# Fitting a minibinder to a HEAT repeat protein

A protein surface that mixes nonpolar, polar and charged groups poses a chemical problem: a binder must displace water from it and offer something suitable in exchange. Here the target is a HEAT repeat domain-containing protein from Salmonella enterica, possibly a single domain of it, and the binder has 85 residues. All structures and outcomes are computed estimates of the interface and its quality, untested by experiment.

Target sequence: MRNCENLFVFLENMFQLNKSVLIRASIINALGHFCKKDKHFEKEFINLCTKVIHDKSANVRCAIAAALSNINDNSTIPLLLCLLRDNNSAVKNWAAFSINFNQYDTEDIREEFVGMLLDTNDDIRIEVISGLAERKDERVLETIIKELKKDVIFDEIIIAAGNAGSKELLPILNELLNEFRDERIIDKINESIKKIKENVCE

Starting binder: NFFEEAFEEFRPAYKDRNPFKFIRSVFEEALKKLEGNDGDDEDDKEAKKFYDSFIDFLKKDDISPDDAIDILEVFLQLLMEILFD

Computed backbone of the complex, before any changes:
Amino acid sequence: MRNCENLFVFLENMFQLNKSVLIRASIINALGHFCKKDKHFEKEFINLCTKVIHDKSANVRCAIAAALSNINDNSTIPLLLCLLRDNNSAVKNWAAFSINFNQYDTEDIREEFVGMLLDTNDDIRIEVISGLAERKDERVLETIIKELKKDVIFDEIIIAAGNAGSKELLPILNELLNEFRDERIIDKINESIKKIKENVCE
Amino acid sequence: NFFEEAFEEFRPAYKDRNPFKFIRSVFEEALKKLEGNDGDDEDDKEAKKFYDSFIDFLKKDDISPDDAIDILEVFLQLLMEILFD
Repeated sequence: MRNCENLFVFLENMFQLNKSVLIRASIINALGHFCKKDKHFEKEFINLCTKVIHDKSANVRCAIAAALSNINDNSTIPLLLCLLRDNNSAVKNWAAFSINFNQYDTEDIREEFVGMLLDTNDDIRIEVISGLAERKDERVLETIIKELKKDVIFDEIIIAAGNAGSKELLPILNELLNEFRDERIIDKINESIKKIKENVCE
Repeated sequence: NFFEEAFEEFRPAYKDRNPFKFIRSVFEEALKKLEGNDGDDEDDKEAKKFYDSFIDFLKKDDISPDDAIDILEVFLQLLMEILFD
């Protein structure tokens, strides 16, 4: 008990004193890892993240967003929403990942994700498309259809179509099935069609 | 991975060895490699301050062996980023 608390206090003090972005980001990663192994420190870690969420370095803010994935607690949602609205694309992408990893679902999360469907960064768009599809938010369906009409289609979009579970996606998925000969892609399309059919038979 | 190779080399003697001595020698080796750099990089100077403070913390003998292993794993990742970036 005392030794674990001494380590946390030591690392927190070093975060406050050390000017190196790499060291400060690594301290955040280390503390998040401890929360994964021992939930005892989750409240203290969340408090630290709250105090330093506006660190001048995007790398530190990325570390915070990623490390919060180690905590499954609704009290992190306000922090992740803050990071989702960050000016930096990598920070936003990590925040979206952590929200999806813990399967948080609130009206504010959905509204932010819908607004991010227009993001020019492909990683962000894929993450929020996947996230809205998992949540079966119908506002993602038009974007999924647009993505499936592109010359190059990310596998994640095919998976998202299945997860969205809307019969509206069956026509374009069946059309894609006729256009490809690659068995890997065909298998993914068929798996998504199966998911949709199973969902509508409820 | 440097941690996995070092840990396997010393695993047979782990029960009879002080893990803090091992952790200290790994960080001291990393500090020597940082001193081989230009020495004007602000990140290098801050990394040296952190490792010096961490070594001093380890000398207090306050850390359980379980926490020492967790610390080693995390800070080996940091060392690899510094040394091989």

Each round is compared with the reference, the best design so far. Residues belong to the binder unless marked as the target's.

## Round 1

The starting design has no reliably modelled pose, so its contacts are unknown. What do A47I in helix 3, I63P in a loop and Q77L in helix 4 do?

The predicted effect is positive, and this becomes the reference. I47 rests on target I23 and L77 on target H33, while P63 grazes target N3. Added nonpolar surface probably helps, and proline may stiffen the loop, but their contributions cannot be separated.

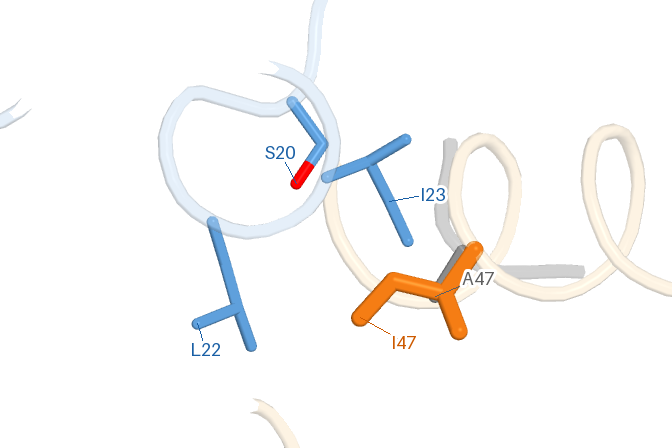
A47I near target S20, L22 and I23, with the old side chain gray, the new one orange and target residues blue. These views use one predicted model apiece and draw its polar contacts as dashes; some don't hold up in repeat predictions, and the text doesn't count them.

## Round 2

In helix 3, F57 lies against target N6, L7 and F10, and D61 brushes target N3 and N6. In helix 4, E73 hydrogen-bonds to target H33 and forms a salt bridge with target K37. What follows from F57N, D61T and E73Q?

These changes are expected to reduce affinity sharply, and the reference stays. No dependable pose remains, plausibly because an aromatic ring and a charge pair disappear together.

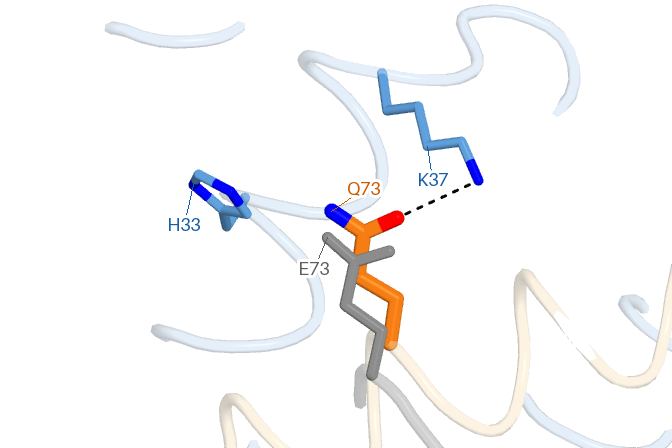
E73Q with target H33 and K37.

## Round 3

In helix 4, I71 touches target L7, and L78 touches target S26, I27 and A30. The terminal D85 grazes target L22. How do I71M, L78I and D85N fare?

The predicted effect is strongly positive, and all three are kept. M71 still meets target L7, I78 covers target I27 and A30, and N85 skims target L22, S26 and N29. E46 and D61 gain hydrogen bonds to target N18 and N6 respectively, though F50 leaves target L11 and L77 leaves target H33. Reshaping the nonpolar side chains may seat both helices better.

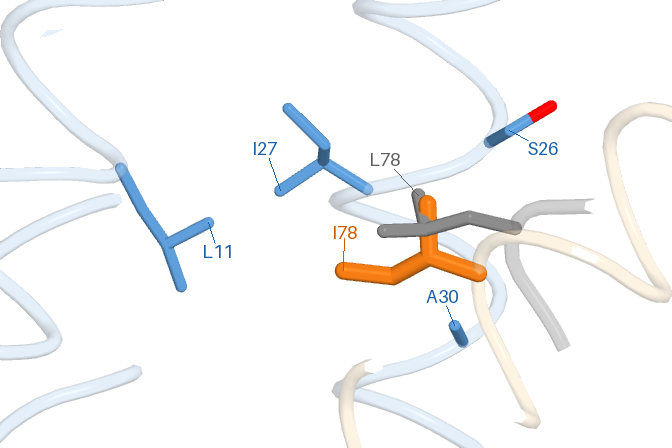
L78I with target L11, S26, I27 and A30.

## Round 4

In helix 3, E46 hydrogen-bonds to target N18 and touches target K19 and S20, while F54 contacts target L7 and F10. F84 in helix 4 has no lasting target contact. What about E46Q, F54M and F84N?

The predicted effect is negative, so the reference stands. Q46 keeps a hydrogen bond to target N18 but loses the backbone one, M54 reaches only target F10, and D43 loses its hydrogen bond to target S20. Either weaker polar anchoring or the missing ring at 54 could be responsible.

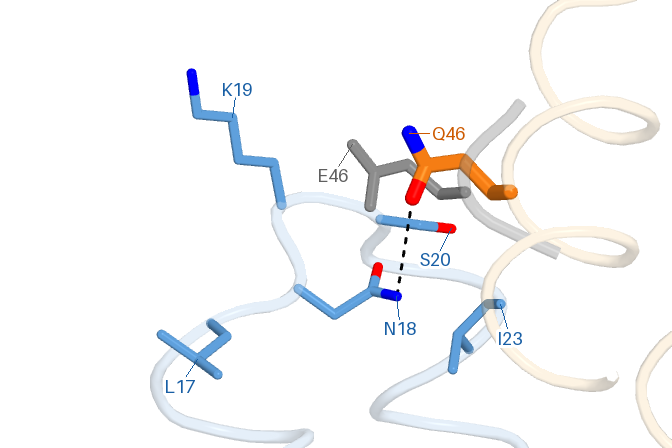
E46Q with target N18, K19, S20 and I23.

## Round 5

F3 in helix 1 makes no regular contact with the target. In helix 4, E81 lies along target S26, N29 and A30, and I82 meets target I23. What do F3A, E81V and I82V bring?

They are expected to reduce affinity greatly and are dropped. V81 reaches only target S26, and V82 shifts to target L22. The valines may be too short here, and F3A might disturb the binder's own fold.

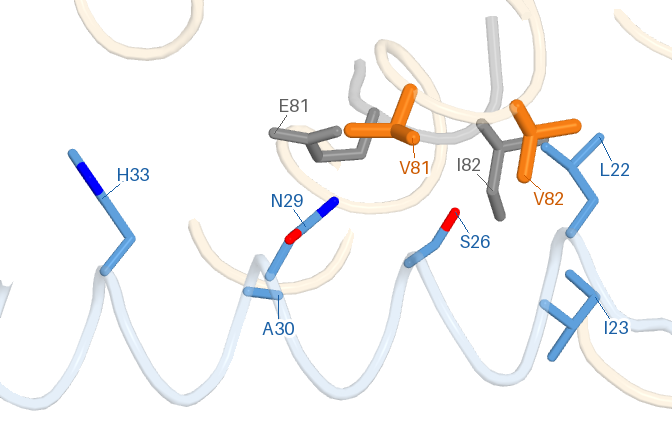
E81V and I82V with target L22, I23, S26, N29 and A30.

## Round 6

E46 hydrogen-bonds to target N18, D67 in helix 4 touches target N3, and F3 has no steady partner on the target. What happens with F3M, E46K and D67E?

The predicted effect is strongly negative, and the reference holds. The binder can no longer be placed with confidence. Repulsion between K46 and target K19 is one possible cause.

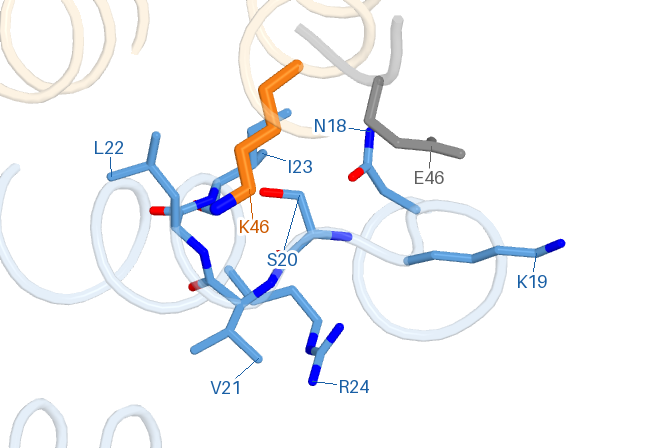
E46K laid onto the earlier design's pose, near target N18, K19, S20 and R24.

## Round 7

E46 sits against the target's N18 to S20 loop, S53 in helix 3 touches target F10 and M14, and D66 in helix 4 lacks a consistent contact. What is the effect of E46Q, S53A and D66E?

Together they are expected to enhance affinity, giving a new reference. Q46 touches target N18 and S20 without hydrogen bonds, A53 keeps serine's partners, and E66 grazes target R2. F50 regains target L11 and D43 meets target L22, while F54 leaves target L7. Alanine plausibly suits its nonpolar neighbors better than a hydroxyl does. The hydrogen bonds at 46 appear dispensable, which shifts suspicion for round 4 toward F54M or F84N.

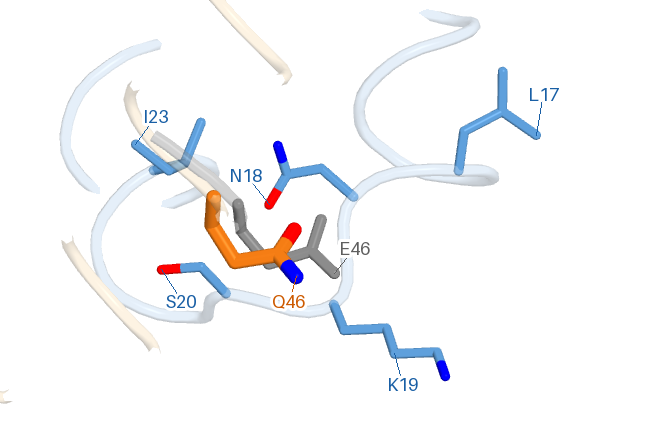
E46Q beside target N18, K19, S20 and I23.

## Round 8

F54 rests on target F10. The binder's own F10, in helix 1, and S64, in a loop, have no stable target contacts. How do F10I, F54M and S64D compare?

A large reduction in affinity is expected, so none is kept. M54 still touches target F10, F75 gains target L7, and D43 loses target L22. These small shifts do not explain so large an effect.

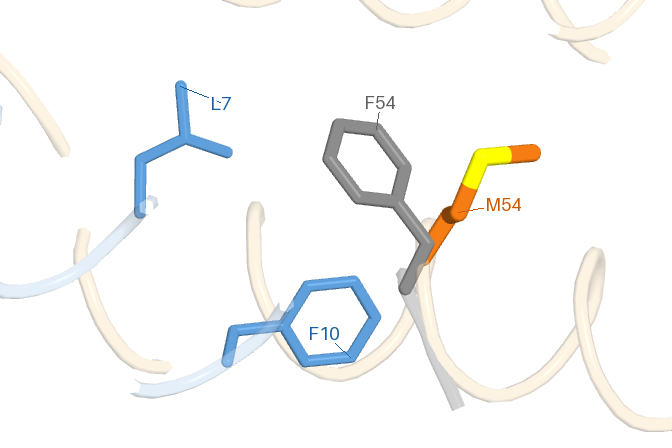
F54M with target L7 and F10.

## Round 9

I82 now contacts target L22 and I23, while neither F3 nor the loop residue D62 steadily engages the target. What comes of F3A, D62G and I82V?

The predicted effect is strongly negative, leaving the reference in place. V82 loses target I23 and G62 brushes target N3. D61's hydrogen bond to target N6 and D70's salt bridge with target R2 both vanish. Valine again looks too short, but F3A accompanies it both times and may share the blame.

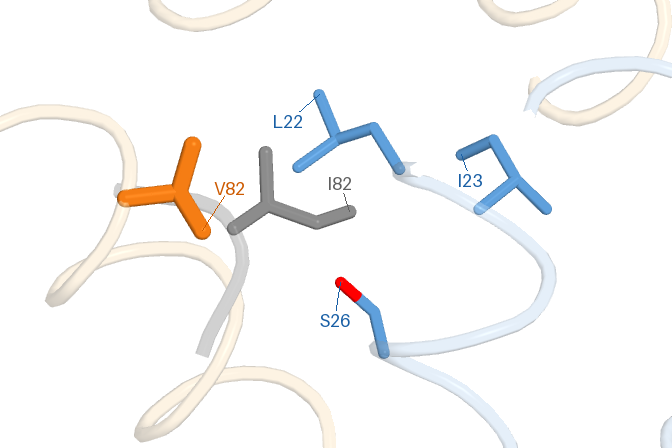
I82V with target L22, I23 and S26.

## Round 10

Within helix 3, I47 touches target I23, F54 touches target F10, and K48 has no regular target partner. What do I47L, K48I and F54M do?

They are expected to reduce affinity markedly and are discarded. L47 and M54 keep those contacts, but F50 loses target F10 and L11. Every variant with F54M has fallen behind, suggesting that the ring supports the surrounding packing, although it is never changed alone.

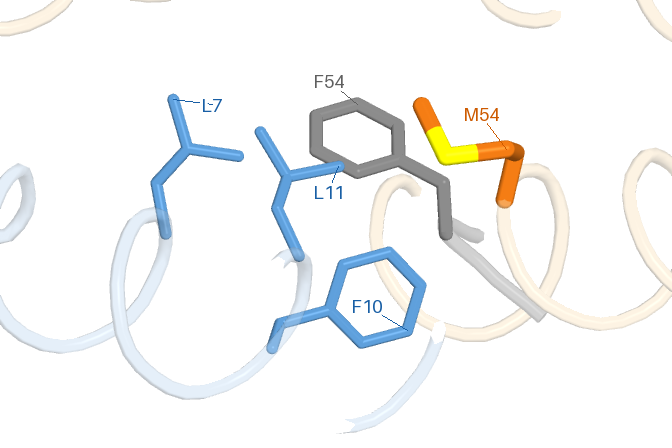
F54M with target L7, F10 and L11.

## Round 11

F57 covers target N6, L7 and F10, E73 now touches target F34, and L77 meets target A30 and F34. What results from F57Y, E73V and L77M?

The reference stays, as the predicted effect is strongly negative. With no reliable pose, the cause is uncertain, but burying tyrosine's hydroxyl against nonpolar side chains could be costly.

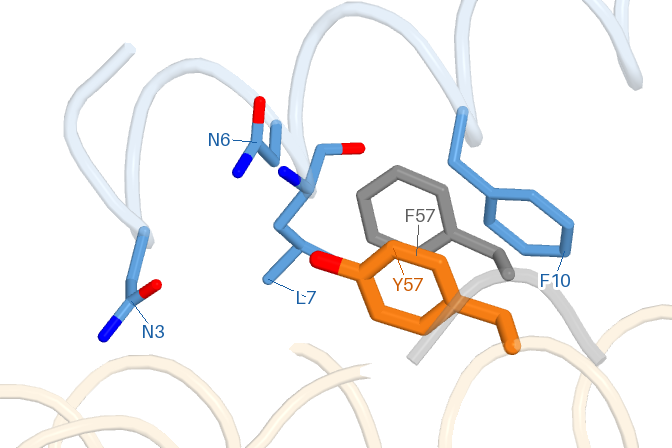
F57Y with target N3, N6, L7 and F10.

## Round 12

D61 hydrogen-bonds to target N6, D67 to the backbone of target N3, and E81 contacts target S26, N29 and A30. How does the binder respond to D61N, D67V and E81K?

The changes are expected to reduce affinity steeply and are set aside. N61 keeps its hydrogen bond, V67 cannot, and K81 loses target A30. D70 also parts from target R2. The lost polar links may matter, as may the shift toward positive charge.

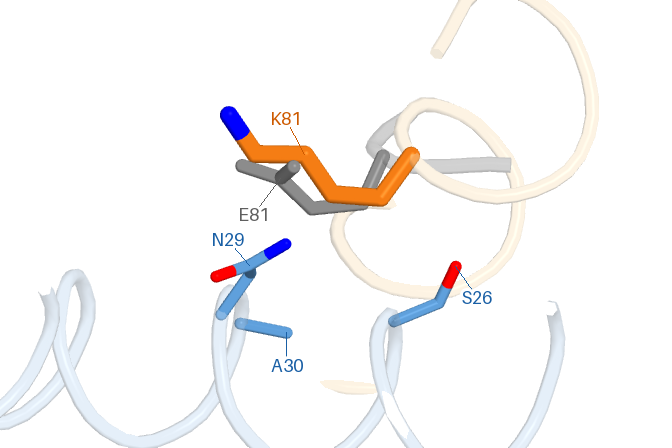
E81K with target S26, N29 and A30.

## Round 13

D43 in helix 3 touches target L22, F57 spans target N6, L7 and F10, and E73 meets target F34. What about D43E, F57L and E73K?

The predicted effect is strongly negative, and nothing carries forward. E43 adds a hydrogen bond to target S20 and K73 retains target F34, but L57 reaches only target F10. F50 and A53 also lose some packing. Leucine probably cannot fill the ring's space, though the charge reversal at 73 may contribute.

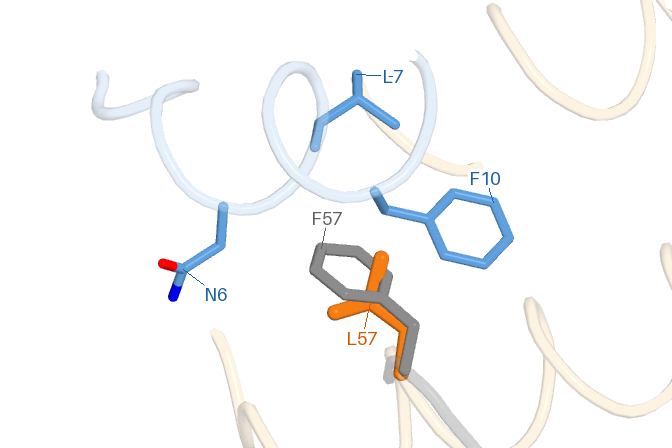
F57L with target N6, L7 and F10.

## Round 14

D67 hydrogen-bonds to the backbone of target N3, E73 touches target F34, and E81 reaches target S26, N29 and A30. What follows from D67N, E73F and E81D?

This set is expected to reduce affinity, so the reference remains. N67 and F73 preserve the old contacts. D81 gains hydrogen bonds to target S26 and N29 but loses target A30, suggesting that glutamate's reach may be worth more than those bonds.

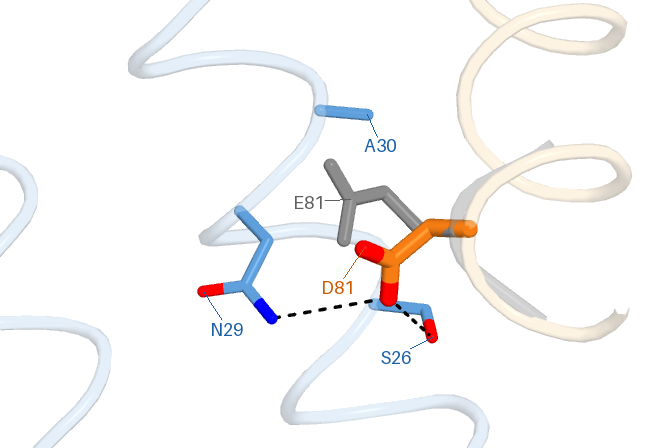
E81D with target S26, N29 and A30.

## Round 15

F50 in helix 3 nestles among target F10, L11, M14 and I23. D70 in helix 4 pairs with target R2 and touches target F34 and F41, close to the like charge of target D38. E81 contacts target S26, N29 and A30. What do F50A, D70E and E81L bring?

The predicted effect is strongly negative, and the changes are dropped. No trustworthy pose survives. Removing F50's ring likely leaves a cavity, though the other changes cannot be cleared.

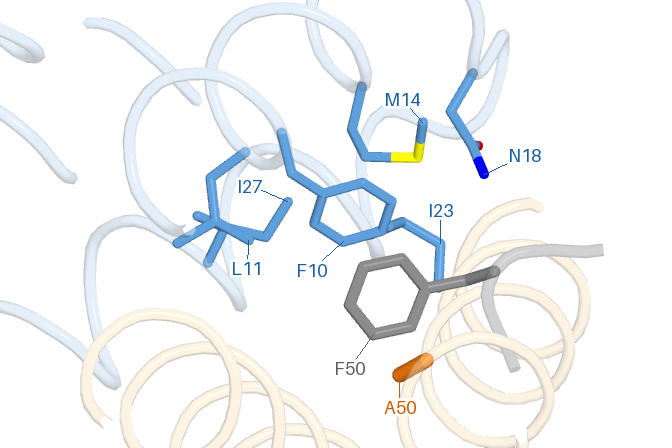
F50A laid onto the earlier design's pose, with target F10, L11, M14 and I23.

## The resulting design

The best design comes from round 7 and carries A47I, I63P, Q77L, I71M, L78I, D85N, E46Q, S53A and D66E. Its interface is confidently modelled, and together these changes are expected to enhance affinity greatly over the start.

Final binder: NFFEEAFEEFRPAYKDRNPFKFIRSVFEEALKKLEGNDGDDEDDKQIKKFYDAFIDFLKKDDPSPEDAIDMLEVFLLILMEILFN

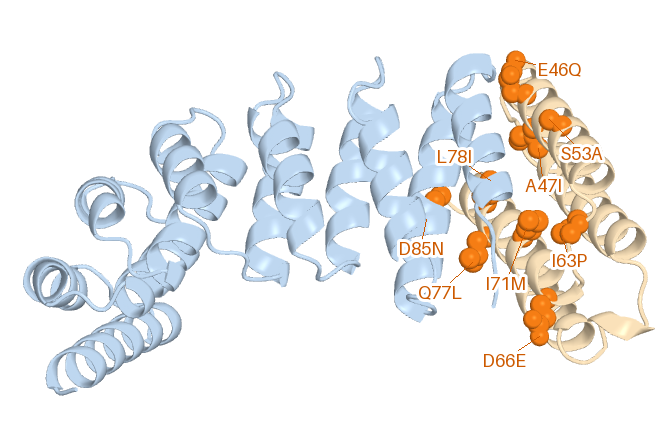
The final complex, with the target pale blue, the binder pale orange and side chains that differ from the start as orange spheres.

The predictions favor a nonpolar face built from helices 3 and 4. On helix 3, they favor phenylalanine at 50, 54 and 57 around target F10, with a small alanine at 53 and isoleucine at 47 against target I23. On helix 4, M71, V74, L77, I78 and I82 supply hydrophobic side chains to cover target L7, L22, I23, I27, A30 and F34.

Around that face, the favored pattern is polar: Q46 beside target N18, hydrogen-bonding groups at 61 and 67 for target N6 and N3, D70 for target R2, and the long E81 across target S26, N29 and A30. Because changes always come in groups, the warnings are inferences, but the predictions argue against replacing those three phenylalanines, shortening 81 or 82, or putting lysine at 46, 73 or 81.